User: The target is the DUF4387 domain-containing protein from Hippea.

Target sequence: MRLKEAVKVLRSKNAGVWHITIDIVFKSEELYERAKLRLNRDFFKKLYKREDLMYFECDGINTLKVSFLRDASAGSLSDTDCLGANFYIPLLDVEI

Starting nanobody, numbered sequentially along the chain: DVQLVESGGGLVQPGGSLRLSCAASGRTVSNYAMGWFRQAPGKEREFVVAIFRSGTTIDAVSLEGRFTISRDNAKNTVYLQINSLRPEDTAVYYCASPGRPDSSSITRPRHIDYWGQGTLVTVSS

This is the structural model for those sequences.
């Protein structure tokens, strides 16, 4: 099944000026655990091409969190996504 | 006070089948997620299959559906059915359970609170 079918929240946002945070909240504990069979730190590092990517498993709330440095600071002239709101899009069709 | 005891390991031929048992004491298997892990020589302990309190199961994709978990609540026992055995399935198999019924990080070894002692499965070449 595709990740977008398993989550109740999939969003990204700025975390300060230089970071992006992606929240992945699953509809159920079973879908969360199923996703962790395919999703891990190395998966996200490869997808976002970030060696410094932070990855957290929030088991009590069925949530994966990912955080990394953006290419351009929020609101700078090079910034094509000033709110950091579109960084989740590569995850929509990931198979779990 | 929680104990998990595996049994049923042994020597089997490739293509064969085997059923492992995990007898639990100090907890009711229907009230917790229960799972199986395995550790091949020289490798890290890896997730195989789990059953949630709901009865829903998940399995490692790399194992191609050859591993099935079930439970018998009357016997307080969890089973692992292994089909189409291959030499690379040779490993010590461990029964596992998390510490809390509402915390079910059953897919990561570092989050498991209770382990059995393991039962060896050897698949001849």
């Amino acid at each position: 099944m595709r990740l977008k079918e398993a989550v109740k929240v999939l969003r990204s946002k700025n975390a300060g000026v230089w970071h992006i945070t992606i929240d992945i909240v699953f509809k159920s504990e079973e879908l969360y655990e199923r996703a962790k069979l395919r999703l891990n730190r190395d998966f996200f590092k490869k997808l976002y091409k970030r060696e410094d990517l932070m990855y957290f498993e929030c088991d009590g709330i069925n949530t994966l969190k990912v955080s990394f440095l953006r290419d351009a600071s929020a609101g700078s002239l090079s910034d094509t996504d000033c709110l950091g709101a579109n960084f989740y899009i590569p995850l929509l069709d990931v198979e779990i | 006070d929680v104990q998990l005891v595996e049994s049923g390991g042994g020597l089997v031929q490739p293509g064969g089948s085997l059923r492992l048992s995990c007898a639990a004491s100090g907890r009711t298997v229907s009230n917790y997620a229960m799972g199986w892990f395995r550790q091949a020589p020289g490798k890290e302990r890896e997730f195989v299959v789990a059953i949630f309190r709901s009865g829903t199961t998940i399995d490692a994709v790399s194992l191609e559906g050859r591993f099935t978990i079930s439970r018998d609540n009357a016997k307080n026992t969890v089973y692992l059915q292994i089909n189409s055995l291959r030499p690379e399935d040779t490993a010590v198999y461990y029964c596992a359970s998390p510490g809390r019924p509402d915390s079910s990080s059953i897919t990561r070894p570092r989050h498991i609170d209770y382990w059995g002692q393991g039962t060896l499965v050897t698949v001849s070449s």

All structures here are computed, and every statement about binding is inferred from them rather than measured.

What does mutating the binder's Arg110 to Phe, in CDR3, do?

Reply: The variant ranks about the same, so the starting design remains the parent. Neither has a reliable pose, leaving no contacts to compare.

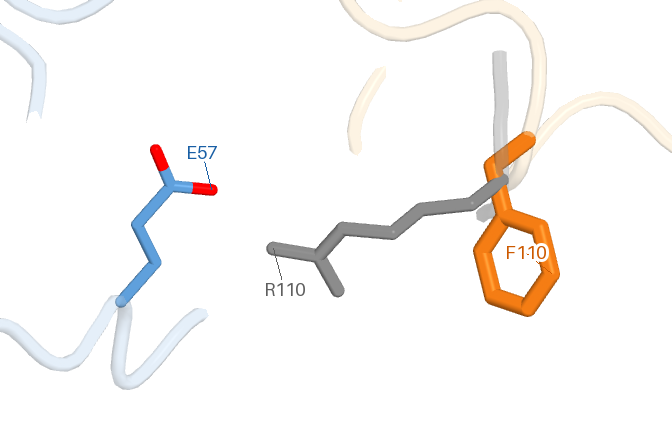
Arg110 to Phe near target Glu57, with the old side chain gray, the new one orange and the target's residues blue. Each close-up shows one of several predicted models, with close polar atoms joined by dashes; some don't hold up in repeat predictions, and the text doesn't count them.

User: What about Ser105 to Asn with Thr107 to Phe, also in CDR3?

Reply: It ranks lower and is dropped. The binder's position is still uncertain, so contacts cannot explain why.

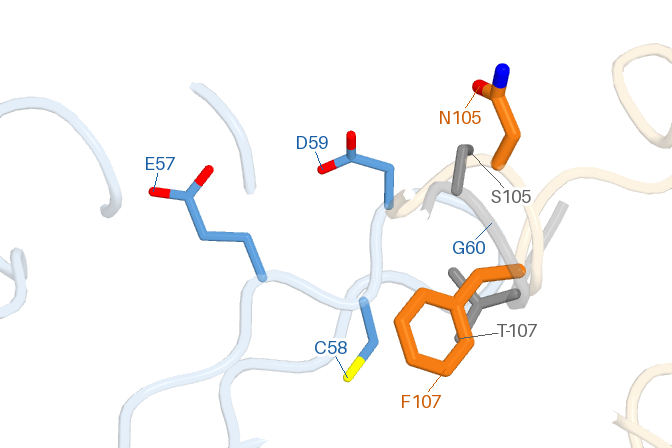
Ser105 to Asn and Thr107 to Phe near target Glu57, Cys58, Asp59 and Gly60.

User: And the binder's Asp59 to Ser, in CDR2?

Reply: This is a better predicted binder and becomes the parent. A pose emerges in which Ser59 only grazes target Leu37. Losing a negative charge may ease the approach to this acidic surface.

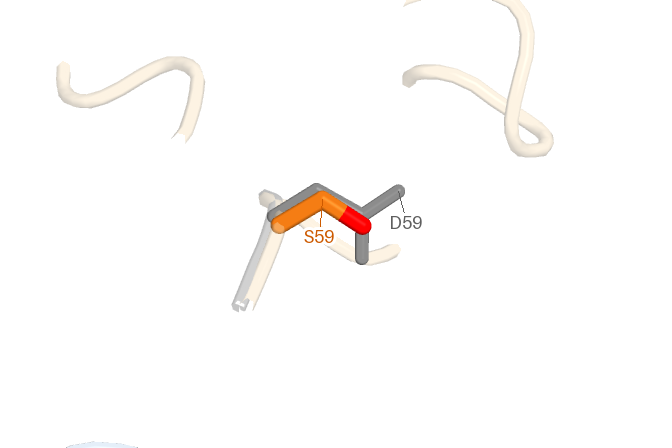
Asp59 to Ser in the binder, with no target residue close enough to draw.

User: How does Thr57 to Asp in CDR2 fare with Ser105 to Asn?

Reply: The modelled interaction gets much stronger, and both mutations are carried forward. Binder position 57 makes no consistent contact before or after. Ser105 only brushed target Glu33, Lys36 and Asp59, whereas Asn105 rests against Glu29 and Glu33 and hydrogen bonds to Glu33. Its longer amide side chain plausibly reaches the carboxylate better, though neither mutation is tested alone.

Elsewhere, the binder's Ser104 gains a backbone hydrogen bond to target Glu29, and Arg108 and Arg110 approach the similarly charged Lys36. Binder Thr56 leaves target Glu30, and Arg108 loses its hydrogen bond to the target's Leu39 backbone.

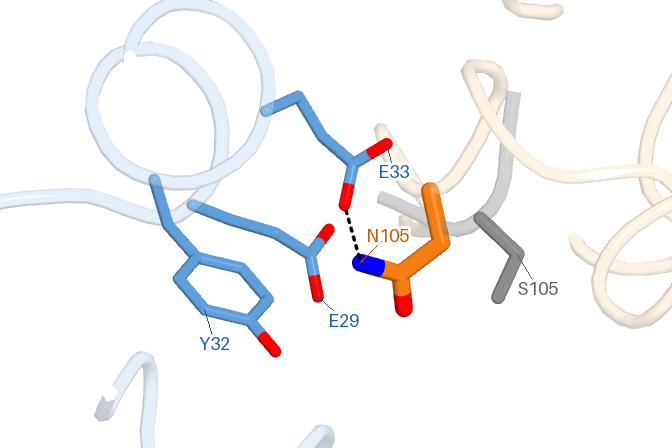
Ser105 to Asn beside target Glu29, Tyr32 and Glu33.

User: What happens with Phe52 to Tyr in CDR2 and Arg110 to Ser?

Reply: The variant is far less likely to bind, by the model, and has no dependable pose. In the parent, Phe52 lies against target Glu30 and Glu33, while Arg110 forms salt bridges with target Glu57 and Asp59. The added hydroxyl may crowd the first site, and serine is probably too short for the second.

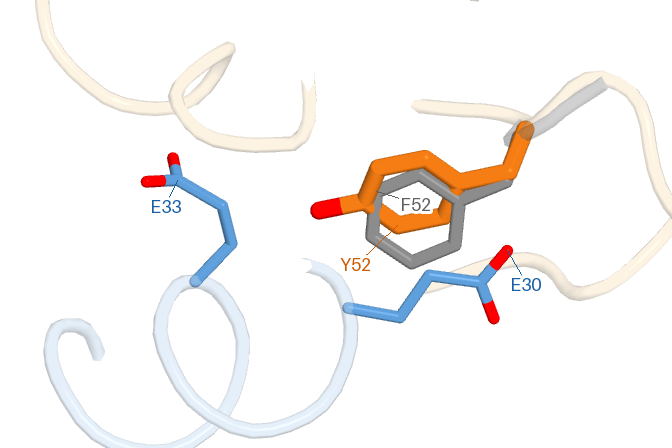
Phe52 to Tyr, overlaid on the parent's pose, beside target Glu30 and Glu33.

User: And Phe52 to Ser with Ser54 to Asp, both in CDR2?

Reply: It ranks far lower, with no settled pose. Serine lacks the ring that covers target Glu30 and Glu33. Binder Ser54 hydrogen bonds to Glu30, which an aspartate would probably repel. Either change could be responsible.

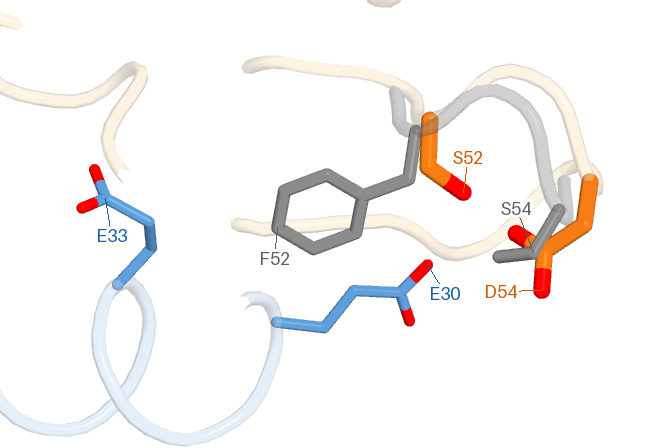
Phe52 to Ser and Ser54 to Asp, overlaid on the parent's pose, beside target Glu30 and Glu33.

User: What about Ser104 to Asn and Ile106 to Leu in CDR3?

Reply: Together they are predicted to be very harmful. The backbone hydrogen bonds survive, from binder position 104 to target Glu29 and from 106 to Glu33. However, Asn104 lacks serine's contact with Glu30, and binder Arg108 pulls away from target Lys36. These modest shifts do not fully explain so large a drop.

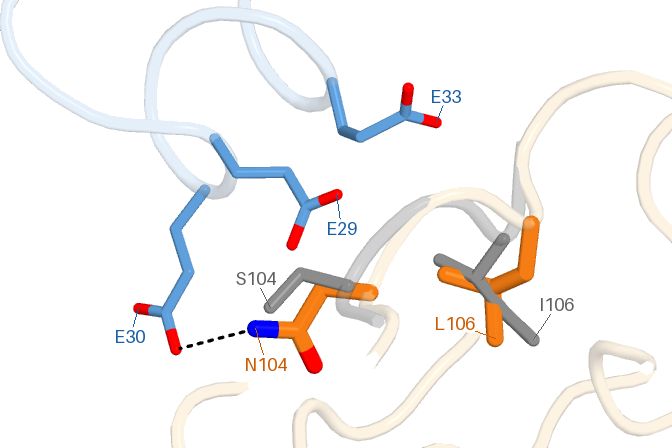
Ser104 to Asn and Ile106 to Leu beside target Glu29, Glu30 and Glu33.

User: What does Ile106 to Met do alone?

Reply: It makes a much poorer predicted binder, whose placement is uncertain. Ile106 bonds to target Glu33 through its backbone, which methionine could also offer. Isoleucine's branching close to the backbone, absent in both methionine and leucine, may therefore help shape the loop.

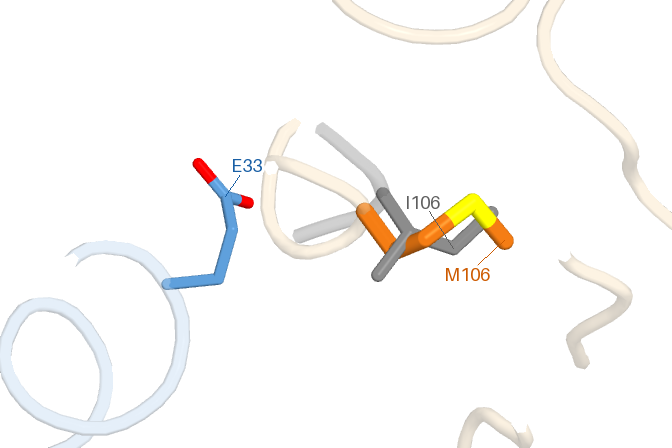
Ile106 to Met, overlaid on the parent's pose, beside target Glu33.

User: How about Ser54 to His with Asn105 to Arg?

Reply: The modelled interaction gets much weaker, and no reliable pose remains. The parent's Ser54 and Asn105 hydrogen bond to target Glu30 and Glu33 respectively. Arginine might seem suited to an acidic patch, but either replacement may be too large.

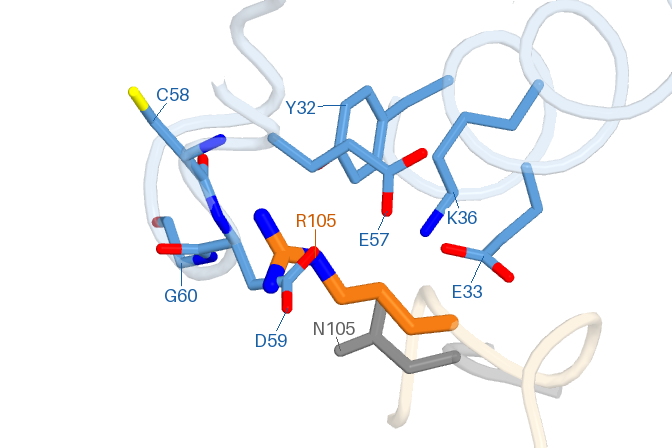
Asn105 to Arg, overlaid on the parent's pose, near target Tyr32, Glu33, Lys36 and Glu57 through Gly60.

User: And Arg110 to Tyr with His111 to Asn, in CDR3?

Reply: The pair is predicted to be harmless but brings no clear gain, so the parent stays. Tyr110 trades the salt bridges to target Glu57 and Asp59 for hydrogen bonds, and removes a positive charge near Lys36. His111 hydrogen bonded to Lys36 and leaned on Asp59, whereas Asn111 hydrogen bonds to Asp59, which binder Asn105 now also touches. The gains and losses may cancel.

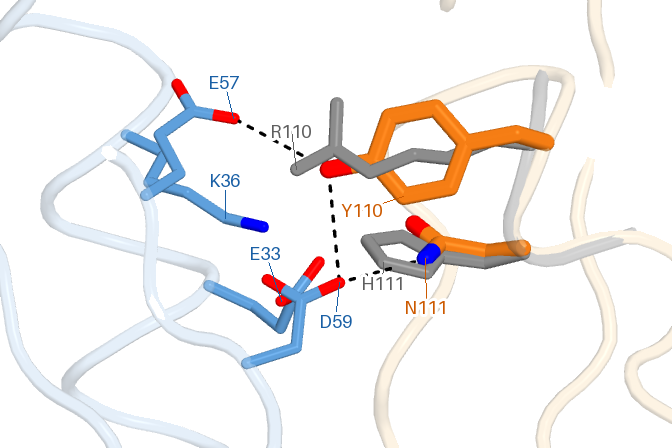
Arg110 to Tyr and His111 to Asn beside target Glu33, Lys36, Glu57 and Asp59.

User: What comes of Ser54 to Gly with Arg110 to His?

Reply: This variant ranks far lower and cannot be placed with confidence. Glycine has no hydroxyl for target Glu30. Histidine, shorter than arginine or tyrosine and usually neutral, may fail to engage target Glu57 and Asp59.

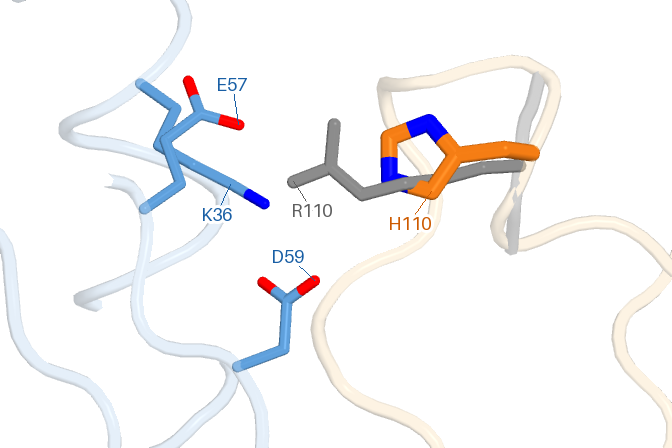
Arg110 to His, overlaid on the parent's pose, near target Lys36, Glu57 and Asp59.

User: What about Pro98 to Gly, in CDR3, with His111 to Asn?

Reply: By the model it is more likely to bind, and it becomes the parent. Asn111 again hydrogen bonds to target Asp59, replacing histidine's bond to Lys36 and its packing on Asp59. Binder position 98 has no lasting target contact either way, although glycine might let the loop settle more comfortably. The two effects cannot be separated.

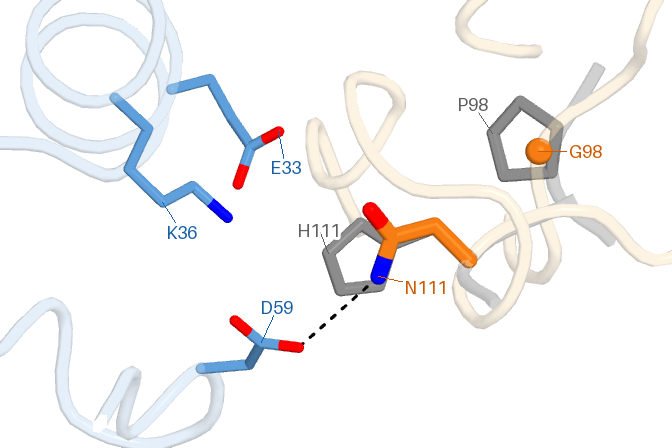
Pro98 to Gly and His111 to Asn, with target Glu33, Lys36 and Asp59.

User: And Ser104 to Tyr with Arg110 to Glu?

Reply: The variant is a far poorer predicted binder, without a trustworthy pose. Ser104 fits against target Glu29 and Glu30, where tyrosine may lack room. Glu110 would probably repel target Glu57 and Asp59, the arginine's salt bridge partners.

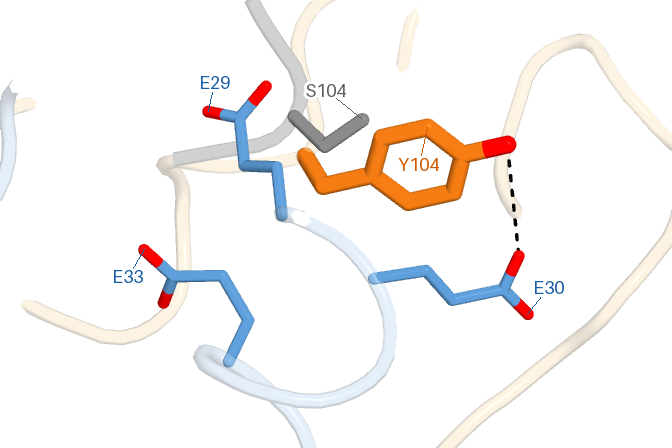
Ser104 to Tyr beside target Glu29, Glu30 and Glu33.

User: How does Ile58 to Phe, in CDR2, do with Ser104 to Gly?

Reply: The combination is predicted to be strongly harmful, leaving the pose unresolved. Binder Ile58 nestles against Glu33, Arg34 and Leu37 on the target's helix, where a ring may fit badly. Gly104 could lose serine's packing on Glu29 and Glu30 or loosen the loop.

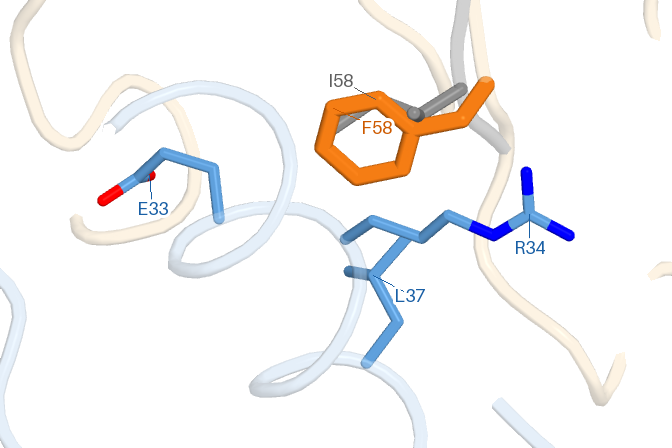
Ile58 to Phe, overlaid on the parent's pose, beside target Glu33, Arg34 and Leu37.

User: What about Asn105 to Ser with Arg108 to His, in CDR3?

Reply: The modelled interaction weakens sharply. In this parent, Asn105 hydrogen bonds to target Glu29 and Glu33 and packs against both and Asp59. Serine keeps only the bond to Glu29. Arg108 lies along target Lys36, bonds to its backbone and forms a salt bridge with Glu57, while His108 makes no consistent contact. Binder Asn111 also loses its bond to target Asp59, and a new one from Ser103 to target Glu29 apparently cannot compensate.

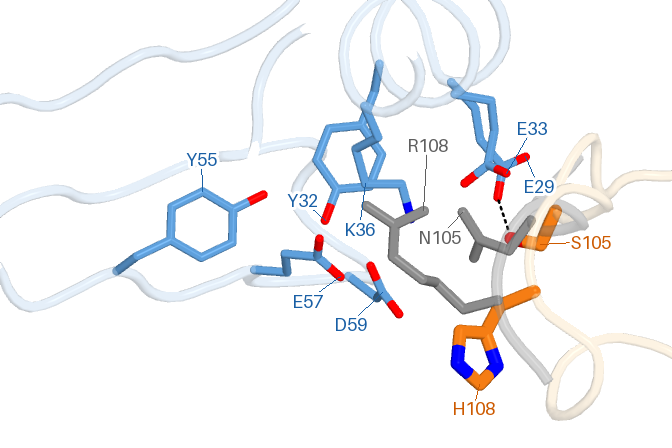
Asn105 to Ser and Arg108 to His near target Glu29, Tyr32, Glu33, Lys36, Tyr55, Glu57 and Asp59.

User: And Ser104 to Thr with Thr107 to Asp?

Reply: It ranks far lower, with no convincing pose, so the parent stays. Binder Thr107 hydrogen bonds to target Glu33 through both backbone and side chain, and touches Leu37. Aspartate would probably repel that glutamate, while Thr104's extra methyl may crowd target Glu29 and Glu30.

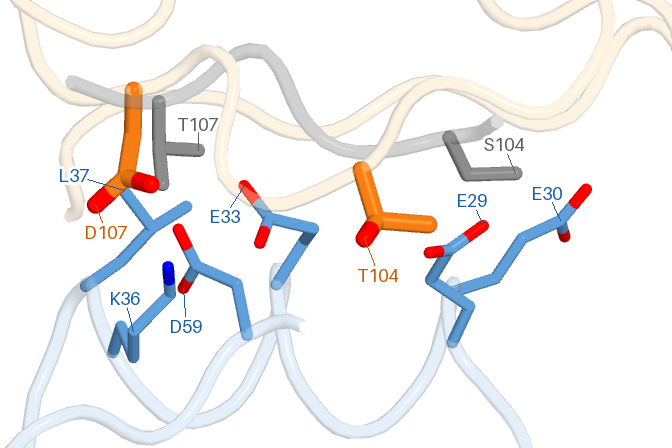
Ser104 to Thr and Thr107 to Asp, overlaid on the parent's pose, near target Glu29, Glu30, Glu33, Lys36, Leu37 and Asp59.

User: Which design comes out best?

Reply: The best carries Thr57 to Asp, Asp59 to Ser, Pro98 to Gly, Ser105 to Asn and His111 to Asn. It ranks far above the start, with a moderately confident predicted interface.

Final sequence: DVQLVESGGGLVQPGGSLRLSCAASGRTVSNYAMGWFRQAPGKEREFVVAIFRSGTDISAVSLEGRFTISRDNAKNTVYLQINSLRPEDTAVYYCASGGRPDSSNITRPRNIDYWGQGTLVTVSS

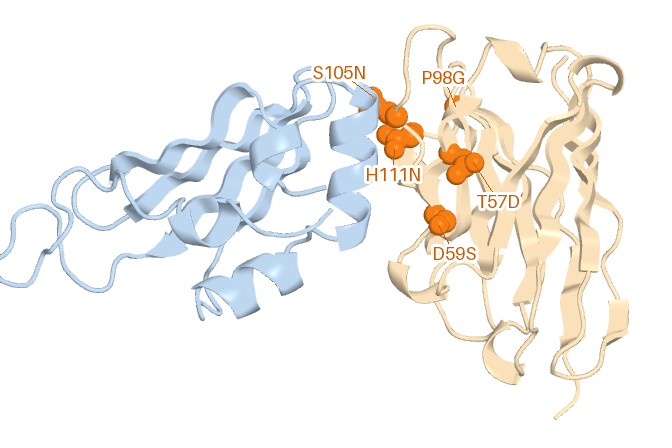
The whole final complex, with the target pale blue, the binder pale orange and the mutated side chains as orange spheres.

User: What does this target want from a binder?

Reply: The predictions favor neutral hydrogen bond donors against the target's Glu29, Glu30 and Glu33. The binder supplies these through compact Ser54, Asn105 and Thr107, plus the backbone of Ser104, Ile106 and Thr107. Phe52 and Ile58 add nonpolar packing along the helix, with framework Phe47 and Val61 against target Leu37 and Arg38.

At target Glu57 and Asp59, they favor long donors such as Arg108 and Arg110, supported by Asn111. Tyrosine is tolerated at 110, at least alongside Asn111.

They disfavor acidic side chains facing these carboxylates, shorter residues at 108 or 110, extra bulk at 52, 54 or 58, and replacing Ser104 or Ile106. Most of these preferences come from paired mutations, so only Ser59 and Ile106 are supported by single changes.